Designing a nanobody against a DUF4177 domain-containing protein from Metallibacterium

Target sequence: MRAGHFFHIENANMTADDIRFEYQVIQLKPAFIGGVTDDALQAALNAAGREGWELVQILYAQNPDLGMRLVCKRAR

Starting nanobody sequence: QVQLAESGGGLVQAGGSLRLSCAASGRSISTMDVGWFRQAPGKERDFVAGISGSAGKTYYADSVKGRFTITRDNYKNTLYLQMDSLKPEDTAVYYCKGDYFDTSTLEMLSVWGQGTLVTVSS

Backbone model:
Amino acid sequence: MRAGHFFHIENANMTADDIRFEYQVIQLKPAFIGGVTDDALQAALNAAGREGWELVQILYAQNPDLGMRLVCKRAR
Amino acid sequence: QVQLAESGGGLVQAGGSLRLSCAASGRSISTMDVGWFRQAPGKERDFVAGISGSAGKTYYADSVKGRFTITRDNYKNTLYLQMDSLKPEDTAVYYCKGDYFDTSTLEMLSVWGQGTLVTVSS
């Protein structure tokens, strides 16, 4: 029998305590028509989603010429 | 690889008309923001007209409103610029531009055509 009569805190599985995330930032620069279009945003989200990325947040630049950044995560 | 090729430039008298074409390859034009720019000698490249991707909304520089019409044919994968009531100040090299999100690199990319010369004589 294992020495299991003293208790260990076990984090052996993919539980909430063991889940690790990796992050990716996708920058969407404005199109020449004056912003990040819905087409570009949807294409980026779907491309990321196909690879298991979940959107965490969109960061808007104060300077509109810099567009937006999509902060994405996925479990690893 | 996405490419754009302009055609239809030439010499035309003031008050005349001309139609420019921009053939796209490597990607459906409906997935791009596409438009026309022009560069007169000694000047910067200026926006002329554009069409947004799937929404198809059109945009015009104030200097060409009511005279120029931008359209696209998704079947032929081609962007057009109909130029009416041409003026000598419309003389320029006209460039086609496309902006799109590249799903393989996860980047917004731009592509330009080679340009086509439009000369409007008085």

The site on this DUF4177 protein has two neighboring parts. A loop carries K29, A31, F32, I33, G34 and T37. Beside it, strand residues Q24, I26, Q27 and L28 meet a helix bearing D39, A40, A43, A44, A47, A48 and E51.

All structures here are computed, so every binding effect is a prediction and not a measurement. Residues are numbered sequentially along each chain, without an antibody numbering scheme. Each substitution is made in the nanobody and judged against the current lead, which is initially the starting sequence.

Problem 1. Y59 in CDR2 rests against target I33. Is this binder improved by Y to W at position 59?

Solution. It appears not; predicted binding hardly changes. Tryptophan keeps the I33 contact and reaches target G34, but the extra surface seems to add little.

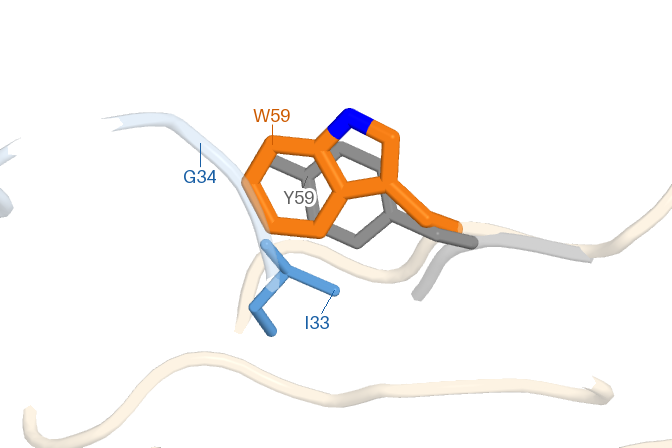
Y to W at position 59 beside target I33 and G34, with the old side chain gray, the new one orange and target residues blue. Throughout, dashed lines are the polar contacts of just the one model drawn; some don't hold up in repeat predictions, and the text doesn't count them.

Problem 2. F101 in CDR3 nestles among target I26, L28, A40, A43 and A44. True or false: F to Y at position 101 would outperform the current lead.

Solution. False, it is predicted to underperform. Tyrosine loses A40, and the binder's L106 loses target I26. This nonpolar patch probably accommodates the added hydroxyl poorly.

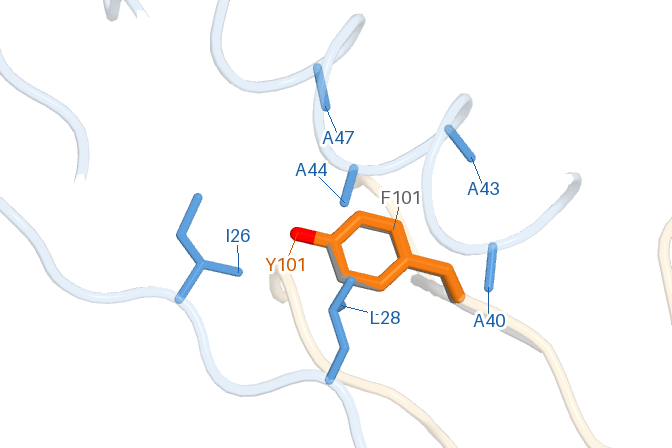
F to Y at position 101, with target I26, L28, A40, A43, A44 and A47.

Problem 3. Is binding better after F to M at position 101, replacing the same ring between the target's strand and helix, or not?

Solution. No, it is predicted to be worse. Methionine cannot be placed reliably, so its contacts are unknown. Being hydrophobic may not suffice here, since a flexible chain lacks phenylalanine's broad, rigid face.

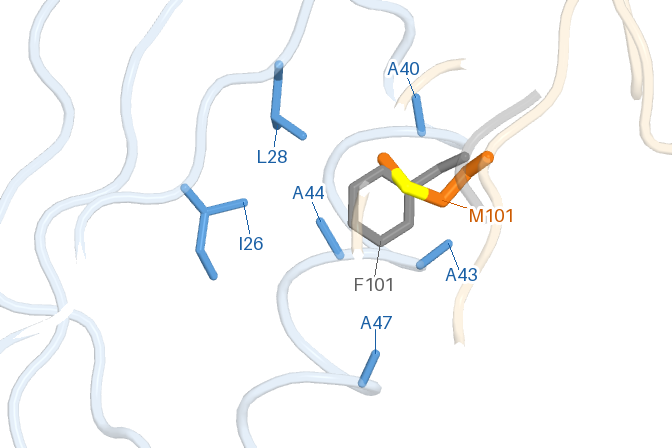
F to M at position 101, with target I26, L28, A40, A43, A44 and A47.

Problem 4. S52 in CDR2 only grazes target I33. Classify the effect of S to G at position 52 on affinity: enhancing, neutral, or detrimental?

Solution. Neutral, by prediction. Glycine grazes I33 too, suggesting that the serine side chain contributes little.

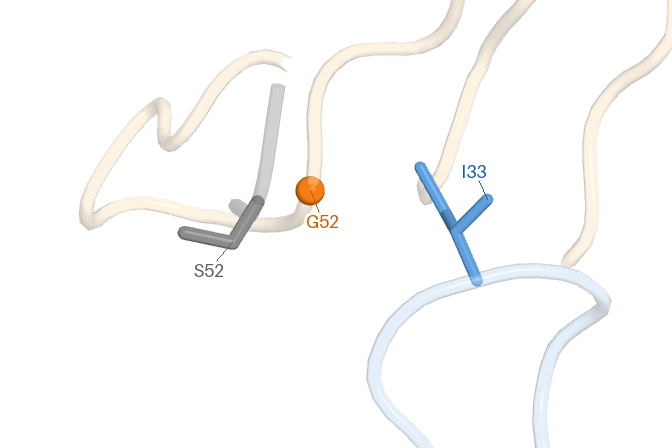
S to G at position 52, with target I33.

Problem 5. T103 in CDR3 lies against target A47. Assuming T to Y at position 103 were built, would it beat the current lead?

Solution. Probably not; it is expected to fall short. Tyrosine still touches A47, but the binder's F101 loses target A40. The bulky ring may disturb how CDR3 sits along the helix.

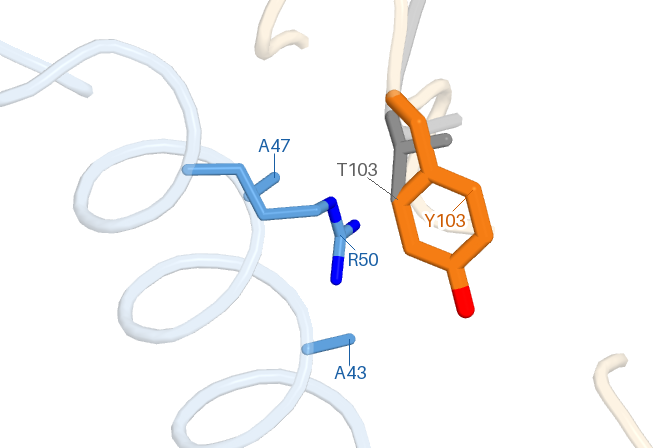
T to Y at position 103, with target A43, A47 and R50.

Problem 6. L106 in CDR3 touches target I26. Is this binder improved by L to Y at position 106?

Solution. It appears so; predicted binding strengthens, and this design becomes the current lead. Tyrosine keeps I26, extends to target A47 and A48, and hydrogen bonds to the backbone of both. Their small side chains likely let the ring come close enough to combine nonpolar packing with polar anchoring.

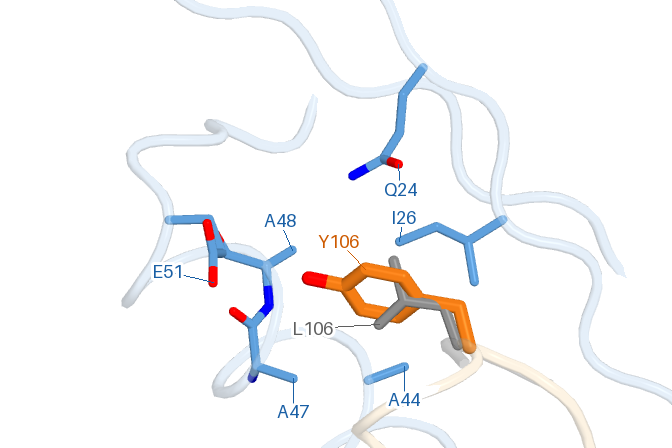
L to Y at position 106, with target Q24, I26, A44, A47, A48 and E51.

Problem 7. L109 in CDR3 makes no consistent contact with the target. True or false: L to R at position 109 would outperform the current lead.

Solution. False, the two are predicted to roughly tie. Arginine finds no lasting partner either, which probably explains the tolerance. The binder's F47 picks up target I33, without evident benefit.

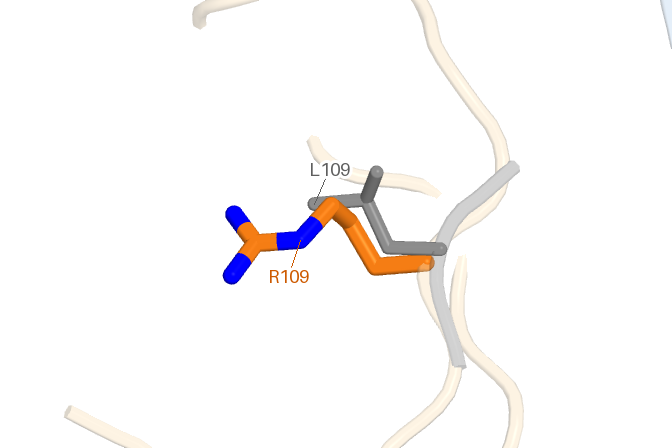
L to R at position 109, with no target residue close enough to draw.

Problem 8. G53 in CDR2 just brushes target D39. Is binding better after G to K at position 53, or not?

Solution. No, it is predicted to be far worse. A salt bridge to D39 might seem plausible, but the model gives lysine no dependable placement. Its long side chain may not fit, although there are no contacts to confirm this.

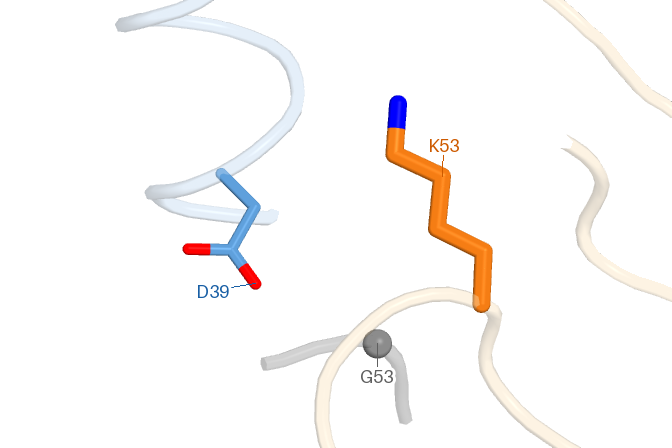
G to K at position 53, with target D39.

Problem 9. Y106 lies against target I26, A47 and A48 and hydrogen bonds to the backbone of those alanines. Classify Y to E at position 106: enhancing, neutral, or detrimental?

Solution. Strongly detrimental to predicted affinity. Glutamate's position is uncertain in the model. It probably suffers from losing the ring and bringing negative charge to a largely nonpolar surface near target E51.

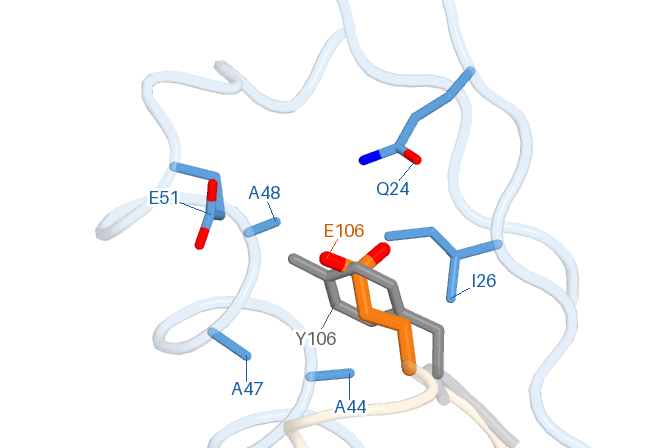
Y to E at position 106, with target Q24, I26, A44, A47, A48 and E51.

Problem 10. Assuming Y to H at position 106 were built, replacing that same tyrosine against target I26, A47 and A48, would it beat the current lead?

Solution. Probably not; it is expected to fall far short. Histidine hydrogen bonds to target Q24 and E51 but gives up tyrosine's packing and backbone bonds. A smaller, more polar ring apparently cannot make up for that loss.

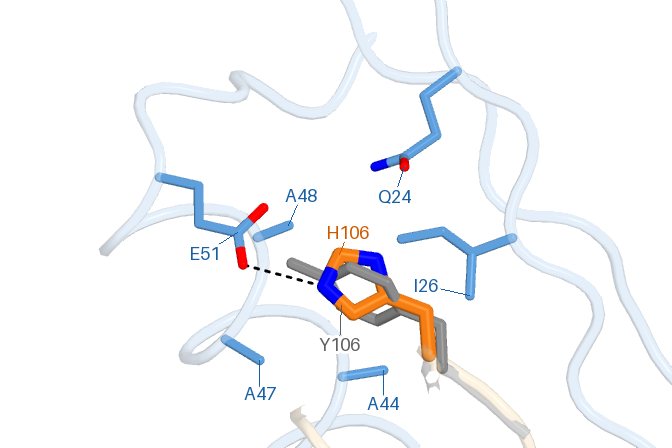
Y to H at position 106, with target Q24, I26, A44, A47, A48 and E51.

Problem 11. D33 in the binder's CDR1 touches target A31 and I33 and sits near the similarly charged target D39. Is this binder improved by D to V at position 33?

Solution. It appears so; predicted binding improves, and the current lead now carries V33 along with Y106. Valine keeps A31 and I33 and adds target F32. The binder's F47 gains target I33, while its M108 loses target A40. Relief of charge repulsion and a better match to the hydrophobic loop probably both help.

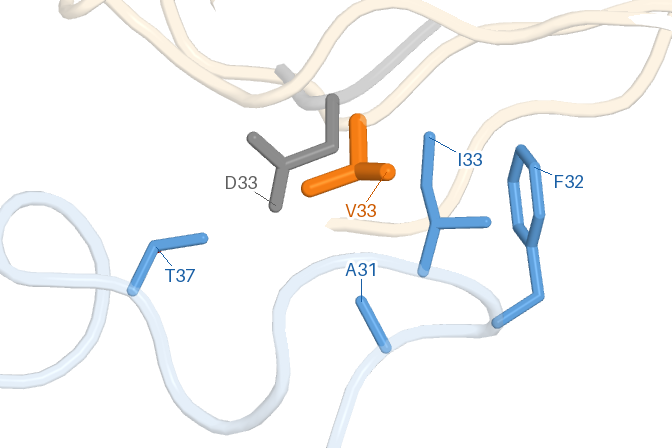
D to V at position 33, with target A31, F32, I33 and T37.

Problem 12. D99 in CDR3 contacts target A31 and F32 and hydrogen bonds to the F32 backbone. True or false: D to T at position 99 would outperform the current lead.

Solution. False, the prediction is close to a tie. Threonine keeps the packing but loses the hydrogen bond. The binder's Y106 gains target Q24 and its M108 regains target A40, so either these compensate or the bond matters little.

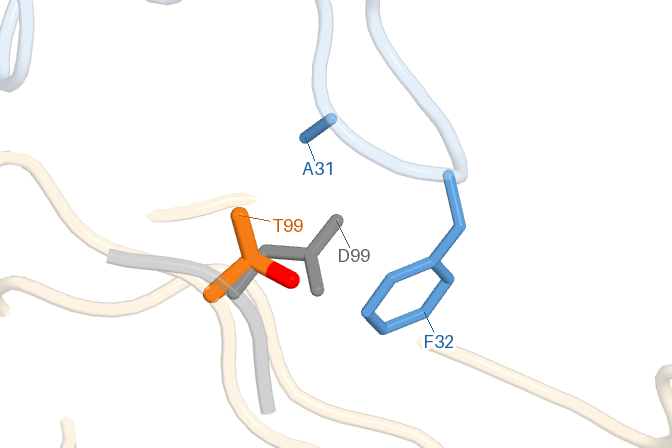
D to T at position 99, with target A31 and F32.

Problem 13. In the current lead, T103 touches target A43 and A47. Is binding better after T to I at position 103, or not?

Solution. Not better; the prediction is about unchanged. Isoleucine keeps only A47, and the binder's F101 loses target I26, so the contacts do not explain the tie. A compact, branched side chain may simply fit here more easily than tyrosine.

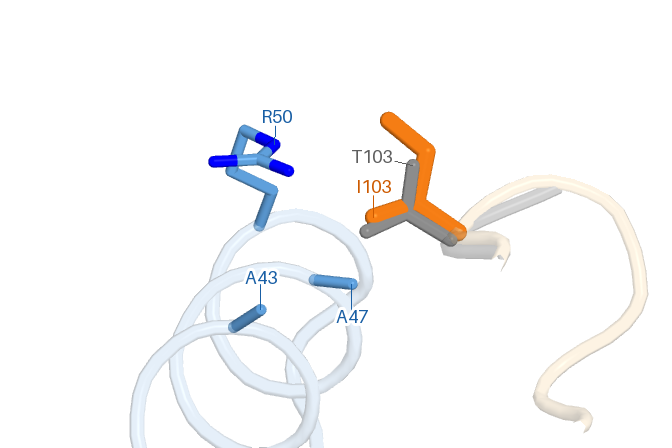
T to I at position 103, with target A43, A47 and R50.

Problem 14. F101 still contacts target I26, L28, A40, A43 and A44. With V33 and Y106 present, classify F to Y at position 101: enhancing, neutral, or detrimental?

Solution. Detrimental again, by prediction. This time tyrosine loses I26, and the binder's Y106 loses its hydrogen bond to the target A48 backbone. In both backgrounds, the hydroxyl seems to unsettle the ring and position 106 together.

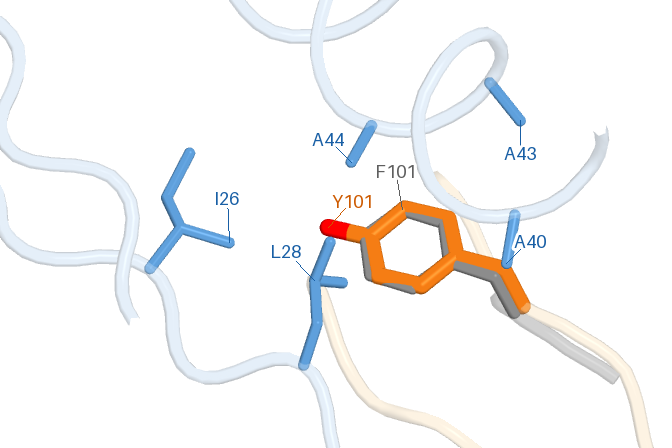
F to Y at position 101, with target I26, L28, A40, A43 and A44.

Problem 15. Y59 continues to rest against target I33. Assuming Y to V at position 59 were built, would it beat the current lead?

Solution. Probably not; they are expected to be about even. Valine still reaches I33, and the binder's M108 regains target A40. Since tryptophan also ties, a modest nonpolar contact seems sufficient here.

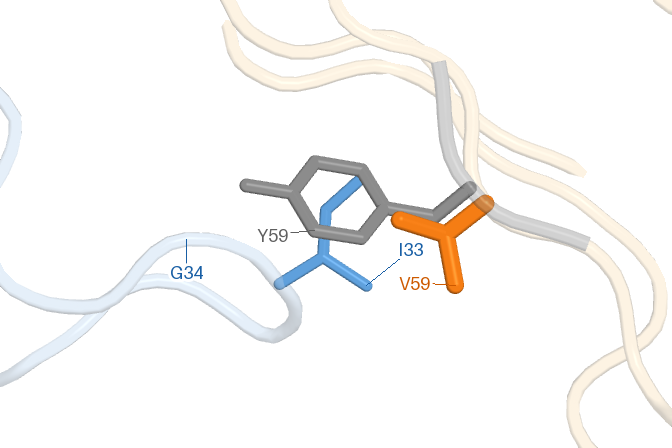
Y to V at position 59, with target I33 and G34.

Problem 16. G53 remains in glancing contact with target D39. Is this binder improved by G to S at position 53?

Solution. It appears not; predicted binding stays about level. Serine fits against D39 and hydrogen bonds to it, perhaps gaining little because that bond replaces one to water.

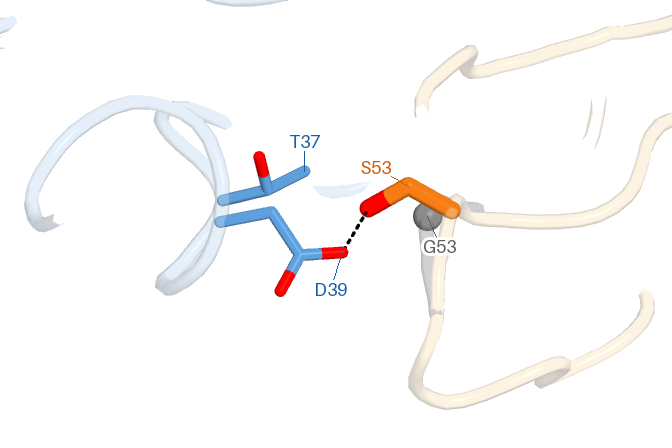
G to S at position 53, with target T37 and D39.

Problem 17. True or false: G to A at position 53, replacing that same glycine at the edge of target D39, would outperform the current lead.

Solution. False, they are predicted to be about equal. Alanine settles against D39 without a hydrogen bond. Taken with serine and lysine, this suggests room for a small side chain but little reward for adding one.

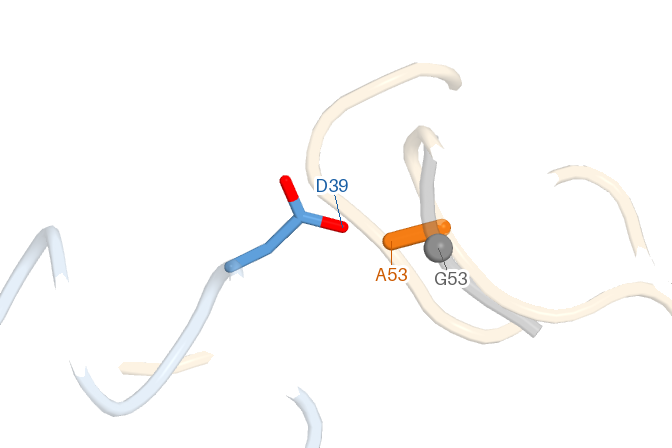
G to A at position 53, with target D39.

Problem 18. G35 in CDR1 makes only faint contact with target F32. Is binding better after G to F at position 35, or not?

Solution. No, it is predicted to be far worse. The new ring meets F32, but the binder's V33 loses target F32 and I33, and its K97 loses F32 as well. Glycine likely leaves the space that the target's ring needs.

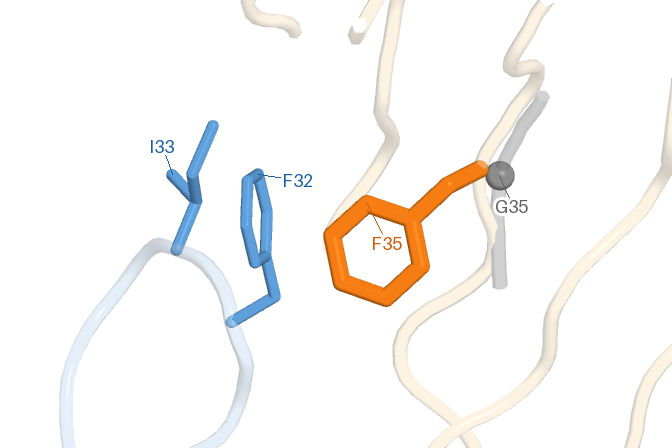
G to F at position 35, with target F32 and I33.

The best design overall combines L to Y at position 106 with D to V at position 33. It is predicted to bind far better than the starting nanobody, with moderate confidence in the modeled interface.

Final sequence: QVQLAESGGGLVQAGGSLRLSCAASGRSISTMVVGWFRQAPGKERDFVAGISGSAGKTYYADSVKGRFTITRDNYKNTLYLQMDSLKPEDTAVYYCKGDYFDTSTYEMLSVWGQGTLVTVSS

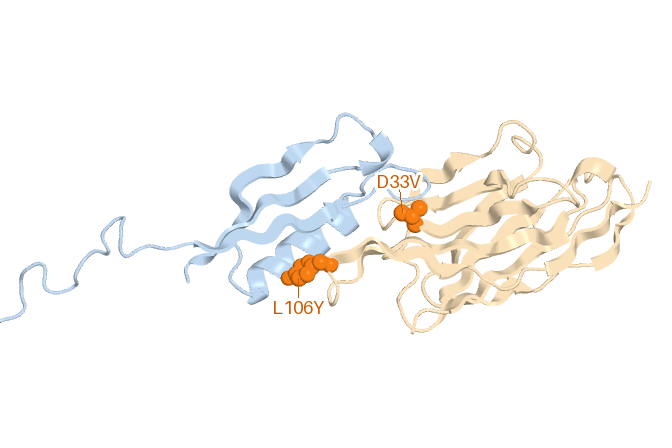
The final complex, with the target pale blue, the binder pale orange and the side chains that differ from the start as orange spheres.

Along the target's strand and helix, the predictions favor two particular aromatic residues. Phenylalanine at binder position 101 covers target I26, L28, A40, A43 and A44. Tyrosine at 106 joins packing with hydrogen bonds to the target A47 and A48 backbone, and in the final model also to E51. Position 103 suits a compact side chain such as threonine or isoleucine.

At the target loop, the predictions favor a nonpolar valine at binder position 33 and open space at 35. The binder's F37, F47, K97 and D99 also surround target F32, while its S54 hydrogen bonds to target D39 and its M108 meets target L28 and K29. Of these, only D99 is varied, so the importance of the others is untested. Positions 52, 59, 99 and 109 tolerate the substitutions tried without predicted gain, as does 53 when kept small.

The predictions argue against aspartate at 33, large side chains at 35, 53 and 103, tyrosine or methionine at 101, and glutamate or histidine at 106. They favor contacts that match the local surface while leaving neighboring contacts largely intact.